The target is a DUF4442 domain-containing protein from Parvularculaceae, and the sequence used here may be just one domain of it. The site combines a methionine-rich helical stretch at the N-terminus with a nearby helix, loop and strand edge, giving a largely nonpolar surface.

Target sequence: MDAREMVKASMVNMVPFARELGVELTEVGDGSAAGRLALNDGIKNHIGTMHAGAMFTLGETVSGGASSGTFAEQLMSIRPLAAQATIRYLKIAKGDLTATAKTSDSGDVLRDRLAADGKVMFTVSVAIMDETGEEVAAMSVDWSVKKL

Starting binder: SMLKRPLAKAKNEEEAERIYSLYSALRHFVYRMALGDGDDEEDEEYERKLQEEFRRDAAENREAIEELRQ

Here is the predicted structure of the unmutated complex.
């Protein structure tokens, strides 16, 4: 088992709120991640569609997957911070959601900056799609990672 | 508990130790993310608690494996 497989398999289980909602990571790569969230009664809004807070939780979790996947070989020796997040709700979501996340620079660039400066700041962009293939939300998470 | 599922994939002690190491690293990452700009004392206290959890999980896994061999 490699480090990115560990992130994909175990990270959500370490975050009670994301686990309770049913968030799953489906891919964890170098500067990228993907996840899903099935619609269920506990995460519906007042009109029976995906609650906006559940969309945010899906996006922040997948953003964490992308960040941890980028620094997967040095997770013990860094301190991460998701300093700020912005989400735009674009349309009413239909059914189950998927999310894809990508870092603002390649993993190699981010790791090189961390090594050179002892810290790095970057953004993770997340596209949240519904089961019809429409983008229903767009999220941006500002990360800071520093060496201990 | 949650460490049992990753450890169930271990085929030998060396692989189990690698899984422990990876899981521990991820737990520290997730914990530190929740602390934000926490201080060194909080980080050390969390690390001590995490080590206690890992020791308990390791003992439970070894006991379970031993029972299967009998």
């Amino acid at each position: 088992m490699d480090a990115r497989e560990m992130v994909k398999a175990s990270m959500v289980n370490m975050v009670p709120f994301a686990r309770e909602l049913g968030v799953e990571l489906t891919e964890v790569g170098d500067g990228s991640a993907a996840g899903r969230l099935a619609l269920n009664d506990g995460i519906k809004n007042h009109i029976g569609t995906m609650h906006a807070g559940a969309m945010f939780t899906l996006g922040e979790t997948v953003s964490g997957g992308a960040s941890s996947g980028t620094f997967a070989e040095q997770l013990m020796s860094i301190r991460p911070l998701a300093a700020q997040a912005t989400i735009r709700y674009l349309k009413i979501a239909k059914g189950d959601l998927t999310a894809t996340a990508k870092t603002s620079d390649s993993g190699d660039v981010l790791r090189d900056r961390l090594a050179a400066d002892g810290k790095v700041m970057f953004t993770v962009s997340v596209a949240i799609m519904d089961e019809t293939g429409e983008e229903v939300a767009a999220m941006s998470v500002d990360w800071s990672v520093k060496k201990l | 508990s949650m460490l049992k599922r990753p450890l169930a994939k271990a085929k030998n002690e060396e692989e189990a130790e690698r899984i422990y190491s990876l899981y521990s690293a991820l737990r520290h990452f997730v914990y530190r993310m929740a602390l934000g700009d926490g201080d060194d004392e909080e980080d050390e206290e969390y690390e001590r608690k995490l080590q206690e959890e890992f020791r308990r999980d390791a003992a439970e896994n070894r006991e379970a494996i031993e029972e299967l061999r009998q």

All structures and outcomes below were computed, and none has been checked by experiment.

The starting binder had three helices and met the target mainly through helix 2. Binder L22, Y23 and L26 lay against the target's N-terminal stretch, around M6 and M14, while binder F29, R32 and M33 reached toward target P80. Each trial was compared with the baseline, the best design up to that point.

## Trial 1: L22G, S24V, R32Y

Together, these helix 2 swaps were predicted to destabilize the complex severely. The variant could not be placed reliably, so its contacts were unknown. Binder L22 had covered target D2, A3 and M6, R32 had hydrogen-bonded to the backbone of target M76, and S24 had only grazed that methionine. Glycine removes a side chain and tends to loosen helices, making L22G a plausible cause, though it was not isolated.

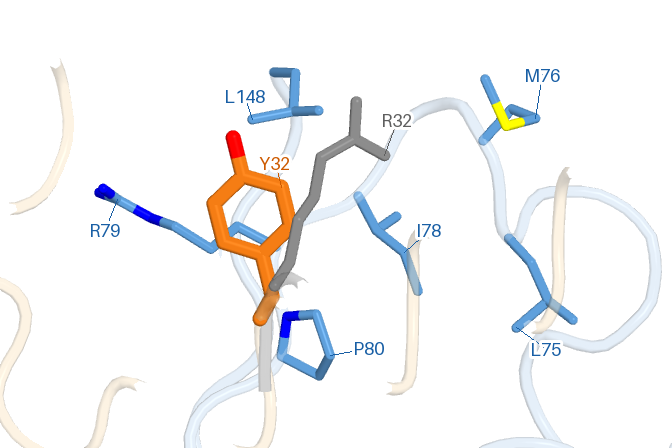
Binder swap R32Y near target M76, R79, P80 and L148, with the old side chain gray, the new one orange and target residues blue. Here and below, any dashes link polar atoms that lie close in one sampled model; the discussion ignores those that don't recur across predictions.

## Trial 2: M2L

M2L, in helix 1, was neither favored nor disfavored by the calculation. Leucine rested against target N13 just as methionine had, so the two similarly sized nonpolar side chains appeared interchangeable here. The starting design remained the baseline.

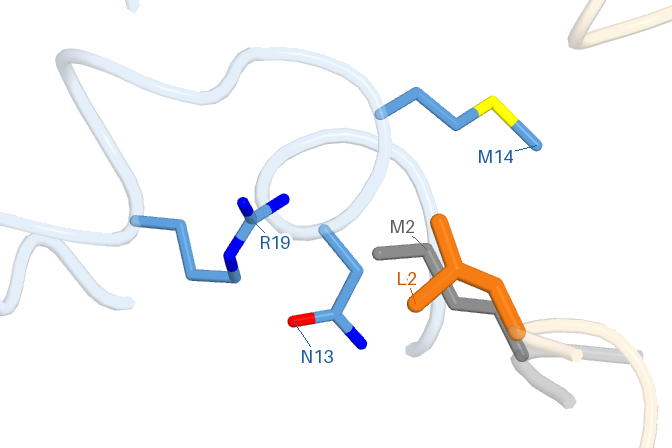
Binder swap M2L with target N13, M14 and R19.

## Trial 3: L22I, L26Y, F29I

With these three helix 2 swaps, the design was expected to be a far weaker binder, and no trustworthy pose emerged. Binder L26 had sat among target M6, V7, S10, M11, M14 and L75, and binder F29 against target S68, L75, I78 and P80. Tyrosine may have been too bulky for the enclosed space at 26, but both isoleucines also reshaped the central binding face.

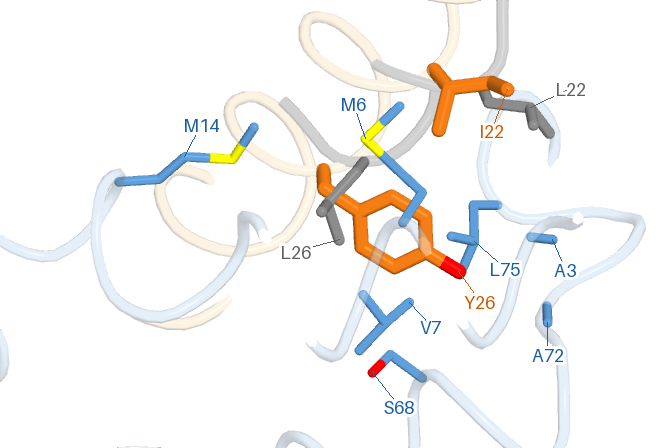
Binder swaps L26Y and L22I, with the variant laid onto the earlier pose, among target A3, M6, V7, M14 and L75.

## Trial 4: K9M, R27F

Swapping K9M in helix 1 and R27F in helix 2 left the predicted stability about the same. Binder residue 9 still touched target M1, and residue 27 still touched target M14. The aliphatic stems of lysine and arginine may already have supplied what packing these methionines could use. Neither swap was kept.

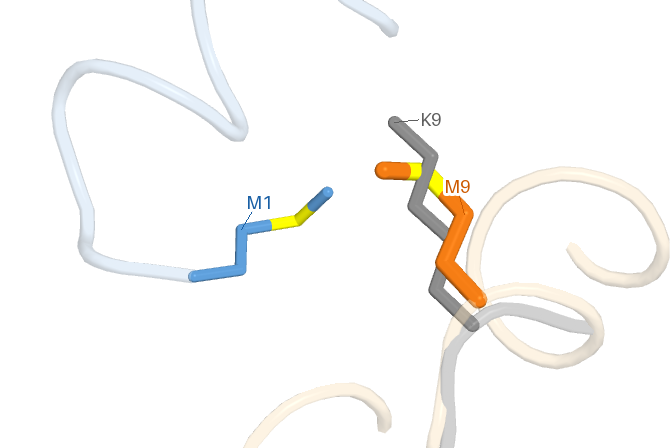
Binder swap K9M beside target M1.

## Trial 5: M2L, L26V, R32M

The calculation favored this combination, and it became the baseline. Binder L2 shifted from target N13 to S10. The smaller V26 kept target M6, V7, M11 and M14 but no longer reached S10 or L75. Binder R32 had been close to the like charge of target R79, whereas the neutral M32 packed against that arginine and hydrogen-bonded to it through the backbone.

Binder H28 and A34 also gained hydrogen bonds to the backbone of target L75 and P80, respectively, and binder L22 reached target M1. Relief of charge repulsion and a closer fit were both plausible explanations. M2L had done little alone, but the other two swaps could not be separated.

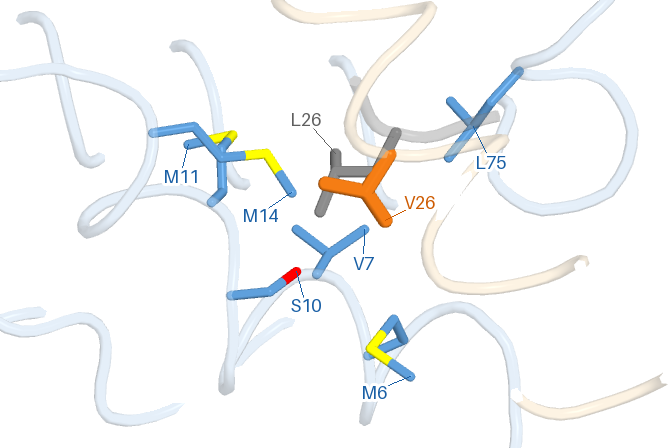
Binder swap L26V among target M6, V7, S10, M11, M14 and L75.

## Trial 6: G38P

G38P, in the loop after helix 2, was predicted to destabilize the complex and was dropped. Glycine had brushed target L81 and K146, and proline only brushed R79. Elsewhere, binder H28 and M32 lost their hydrogen bonds to target L75 and R79, and binder L2 moved from target S10 to M14. Proline restricts the backbone, which in this baseline may have shifted how the binder sat.

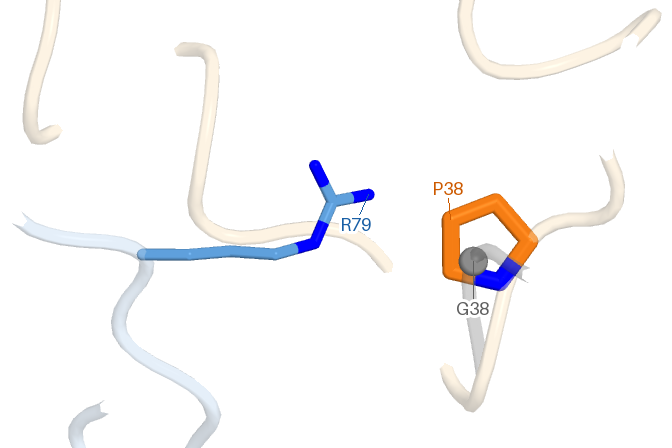
Binder swap G38P near target R79, with the old binder laid onto the new pose.

## Trial 7: L22Q, M32R

This pair of helix 2 swaps was disfavored by the calculation. Binder Q22 hydrogen-bonded to the backbone of target M1 but lost the leucine's contact with A3. The restored arginine at 32 lay on target P80 and L148, without the methionine's packing and backbone bond to R79. Binder H28 and G36 lost their bonds to target L75 and A82. Either the polar group at 22 or the returning positive charge could have been responsible.

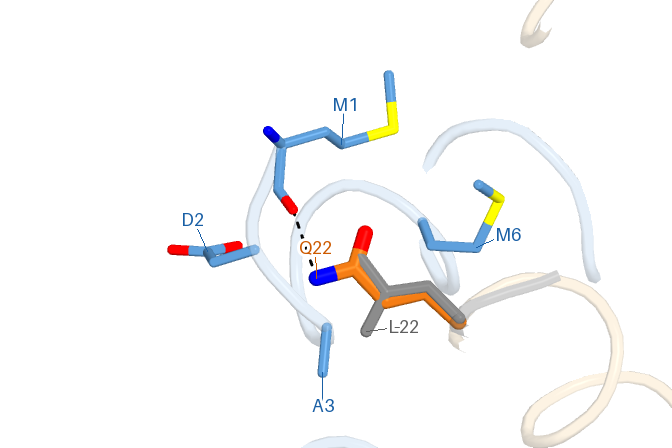
Binder swap L22Q with target M1, D2, A3 and M6.

## Trial 8: P6L

P6L, in helix 1, was predicted to stabilize the complex and was carried forward. Proline had hardly reached target M1, whereas leucine packed against target M6, joining binder L22, Y23 and V26 around that methionine. The added nonpolar contact probably helped, and leucine also suits a helix better than proline does.

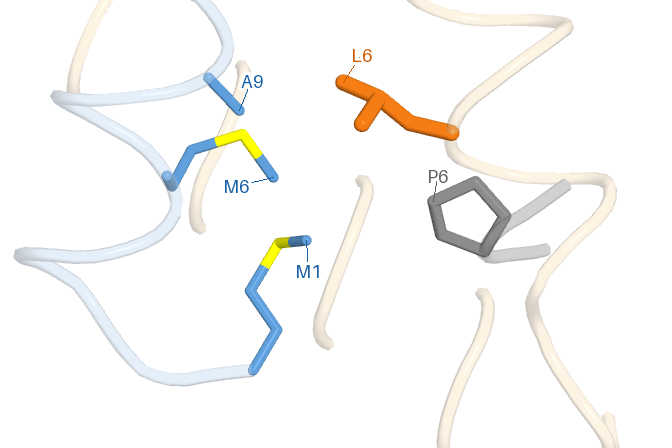
Binder swap P6L with target M1, M6 and A9.

## Trial 9: L2V, S24V, F54S

These swaps, one in each helix, gave a design expected to bind about as well as the baseline, and they were not kept. Binder V2 retained target S10 and N13, and V24 stayed as marginal as the serine. F54S gave up a contact with target M76, and binder E47 lost its salt bridge to target K146. Those contacts seemed dispensable, although a new one between binder L35 and target R79 may have offset them.

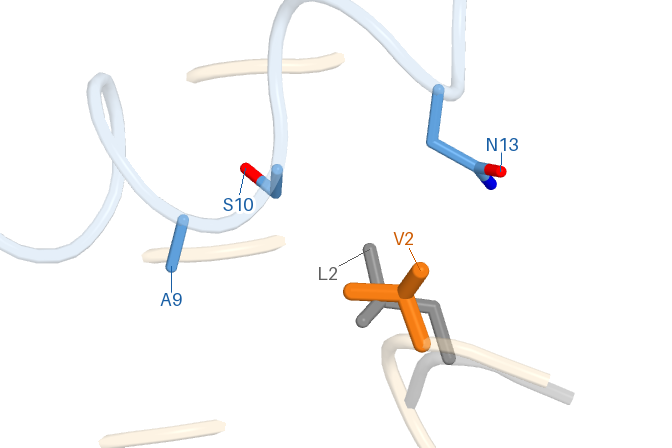
Binder swap L2V beside target A9, S10 and N13.

## Trial 10: L35D

The loop swap L35D made no appreciable difference to predicted stability and was set aside. Neither leucine nor aspartate held a steady contact with the target, which probably explained why such different side chains were tolerated. The salt bridge from binder E47 to target K146 again disappeared without evident cost.

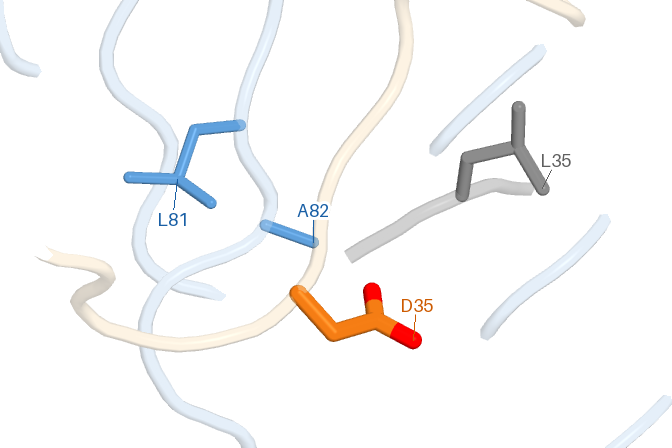
Binder swap L35D near target L81 and A82, with the old binder laid onto the new pose.

## Trial 11: L2K, L22Q

A design carrying L2K and L22Q was expected to be a weaker binder. Binder K2 kept target N13 but lost S10. Q22 again bonded to the backbone of target M1, this time giving up D2 and A3, while binder R18 lost its own bond to M1. Both designs with Q22 thus fell behind, suggesting that the hydrogen bond did not repay the lost packing, though each contained a second swap.

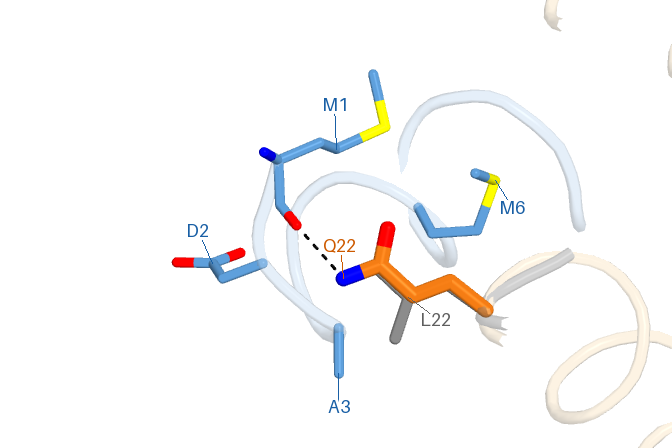
Binder swap L22Q with target M1, D2, A3 and M6.

## Trial 12: R18K

The calculation was indifferent to R18K in helix 2, and arginine stayed. The shorter lysine only grazed target M1, losing the hydrogen bond to its backbone, and the salt bridge from binder D43 to target R79 also vanished. Neither interaction appeared essential, perhaps because water competes well for exposed polar groups.

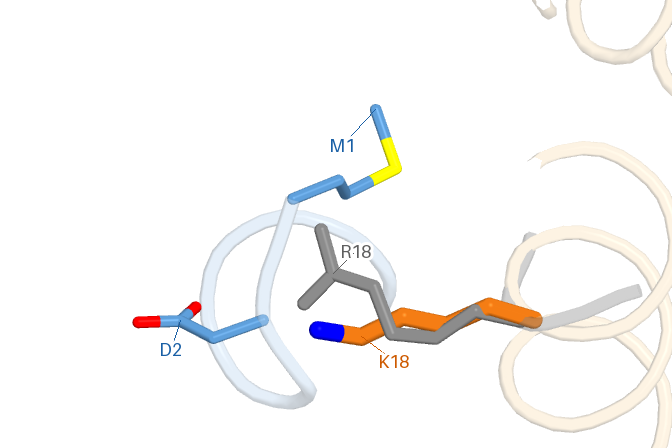
Binder swap R18K beside target M1 and D2.

## Trial 13: R27K

R27K, in helix 2, was favored by the calculation and entered the baseline. Lysine lay against target M14 as arginine had, with the same charge. Elsewhere, binder E47 lost its contacts with target R79 and K146, and binder F54 left target M76. The contacts did not explain the gain.

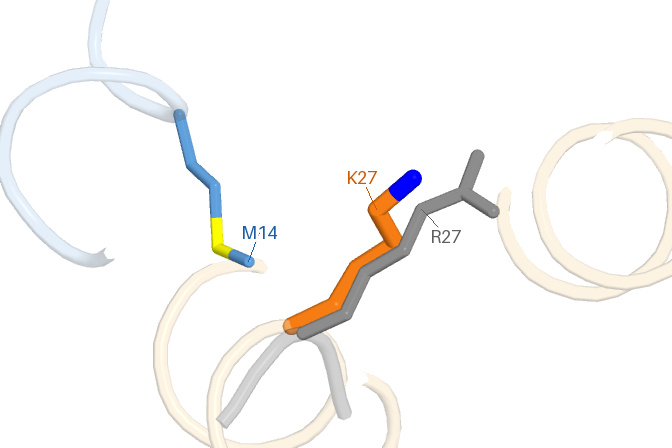
Binder swap R27K against target M14.

## Trial 14: L2H, R18E, M33V

The three swaps together were predicted to destabilize the complex. Binder H2 kept target S10 and N13 and added a hydrogen bond to the backbone of A9. E18 lost contact with the target, and V33, in the loop, held target P80 but no longer reached W143. Binder E47 gained a salt bridge to target R79. The new polar bonds were evidently not enough. A negative charge at 18, near target D2, may have hurt, but no swap was isolated.

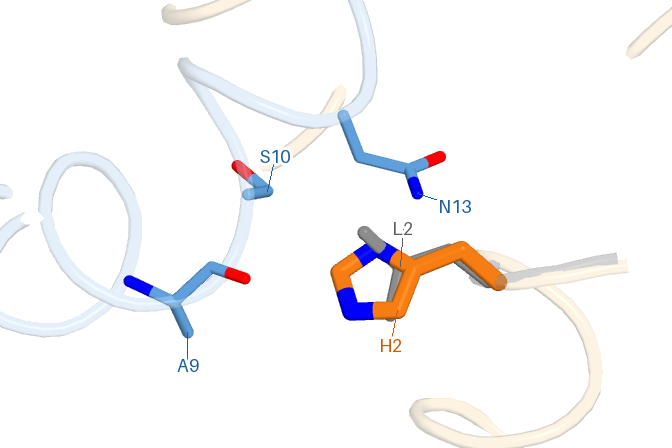
Binder swap L2H with target A9, S10 and N13.

## Trial 15: L2V, L6Y

This helix 1 pair was disfavored by the calculation. Binder V2 moved from target S10 and N13 to A9 and S10, while Y6 left target M6 for M1 and A9. Since V2 had been tolerated in trial 9, the tyrosine was the likelier cause, giving up the methionine contact that P6L had added. New bonds from binder H28 to target L75 and from binder E47 to target R79 did not compensate.

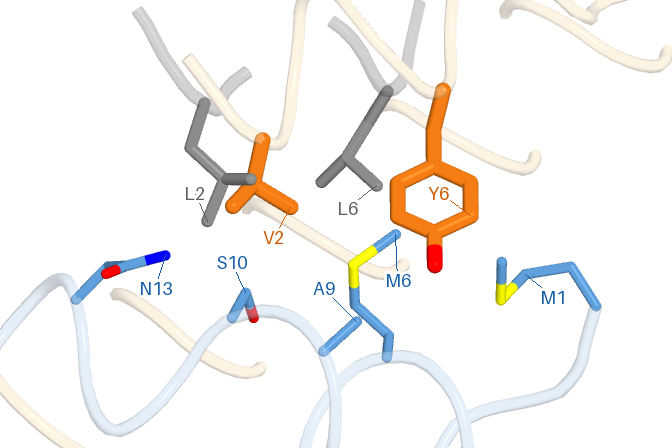
Binder swaps L2V and L6Y with target M1, M6, A9, S10 and N13.

## Trial 16: G38P, D43L

With G38P in the loop and D43L in helix 3, the design was expected to be a stronger binder, and both were carried forward. Binder L43 replaced the aspartate's salt bridge to target R79 with packing against that residue. P38, like the glycine, scarcely touched R79. Binder A34 formed backbone-to-backbone hydrogen bonds with target P80 and A82, and binder H28 bonded to the backbone of target L75.

The pair may have settled the loop against the target's strand edge. G38P alone had been disfavored on an earlier baseline, so its effect may depend on context, or D43L may have outweighed it.

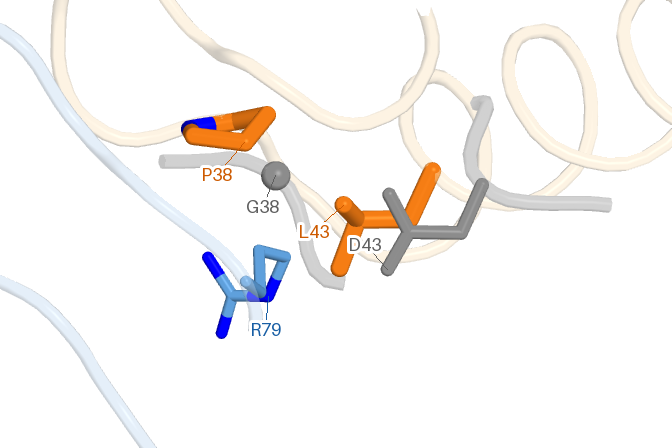
Binder swaps D43L and G38P near target R79.

## Trial 17: L6I, Y23L, M32A

The calculation strongly disfavored these swaps in helices 1 and 2. Binder I6 still touched target M6, but L23 lost the tyrosine's contact with S10, and A32 rested on P80 in place of R79. Binder M33 and A34 lost their contacts with target P80, and the hydrogen bond from binder H28 moved from target L75 to I78. Shrinking two interface side chains probably loosened both ends of the site, though each swap's share was unknown.

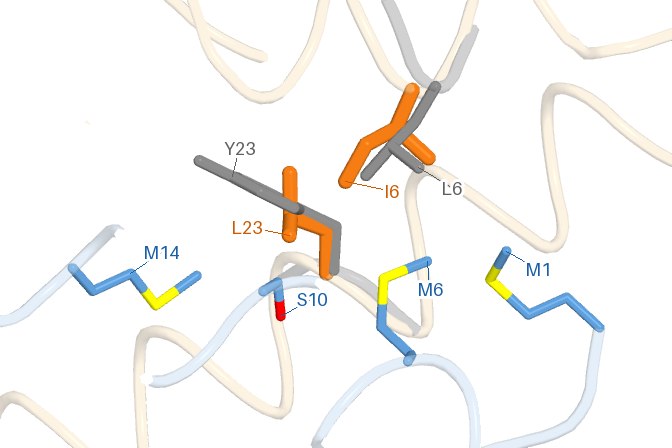
Binder swaps Y23L and L6I with target M1, M6, S10 and M14.

## Trial 18: F29L

F29L, in helix 2, was predicted to destabilize the complex. Leucine kept target S68, L75, I78 and P80 but fell short of S67. The hydrogen bonds from binder H28 to target L75 and from binder A34 to target P80 were also lost. The larger, flat ring probably filled this pocket better and helped position its neighbors, and phenylalanine was retained.

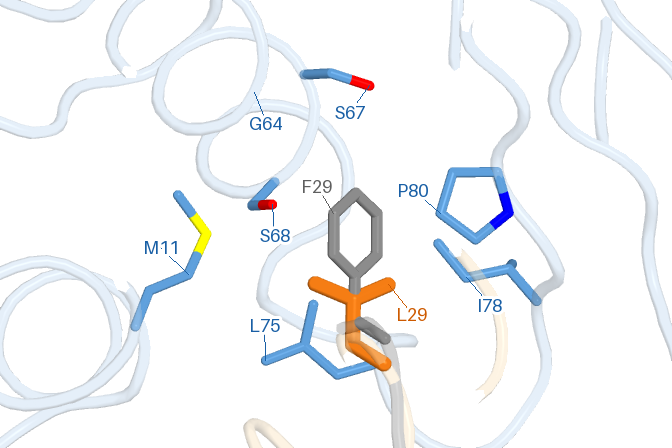
Binder swap F29L among target S67, S68, L75, I78 and P80.

## Trial 19: M33G

Predicted stability was essentially unchanged by the loop swap M33G, which was not adopted. Methionine had packed against target P80 and W143, whereas glycine only skimmed P80. That side chain therefore seemed to contribute little, which also made M33V a less likely cause of the result in trial 14.

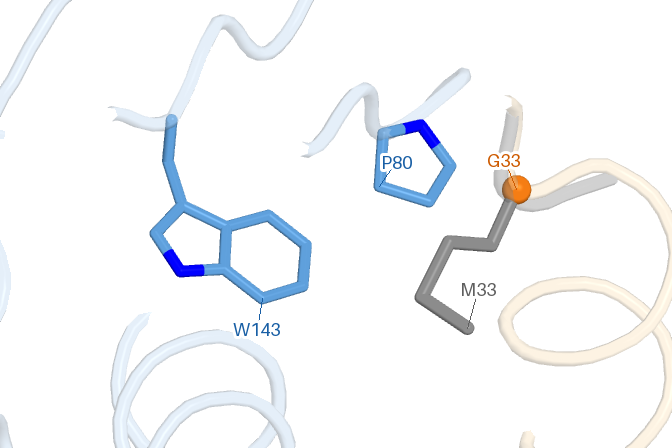
Binder swap M33G with target P80 and W143.

## The final design

The best design came from trial 16 and carried M2L, P6L, L26V, R27K, R32M, G38P and D43L. It was expected to be a much stronger binder than the start, and its interface was predicted with confidence.

Final binder: SLLKRLLAKAKNEEEAERIYSLYSAVKHFVYMMALGDPDDEELEEYERKLQEEFRRDAAENREAIEELRQ

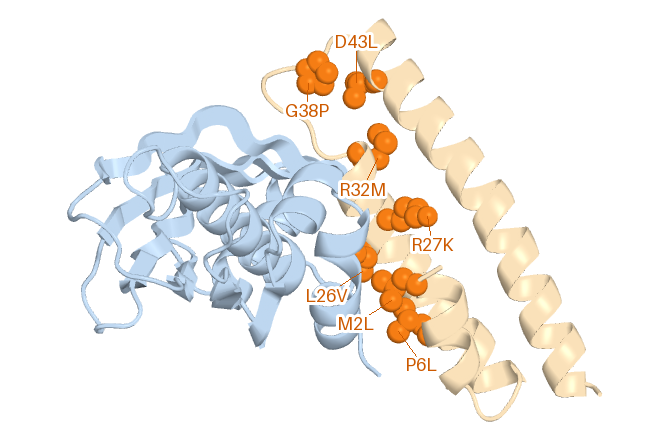
The final complex, with the target pale blue, the binder pale orange and side chains that differ from the start as orange spheres.

## What this target wants from a binder

The predictions favored a largely nonpolar helix face spanning the site. At the N-terminal end, binder L6, L22, Y23 and V26 surrounded target M6, and V26 and V30 covered target M11 and M14. Leucine at 6 and phenylalanine at 29, in the pocket lined by target S67, S68, L75, I78 and P80, had direct support from single swaps. Leucine at 22, tyrosine at 23 and a compact aliphatic residue at 26 were supported only by combined swaps.

At the strand edge, the favored designs placed neutral, nonpolar side chains at binder 32 and 43 against target R79, with H28 and A34 bonding to the target backbone. Lysine was preferred to arginine at 27 for no clear reason. Binder positions 9, 24, 33, 35 and 54 appeared tolerant, as did 2 for aliphatic residues and 18 for lysine.

The predictions argued against shrinking F29, and against combinations with glycine or glutamine at 22, tyrosine at 6 or 26, arginine at 32, or smaller residues at both 23 and 32. Proline at 38 was favored only alongside L43. Overall, close packing and backbone hydrogen bonds at the strand edge accompanied predicted gains more often than peripheral salt bridges did.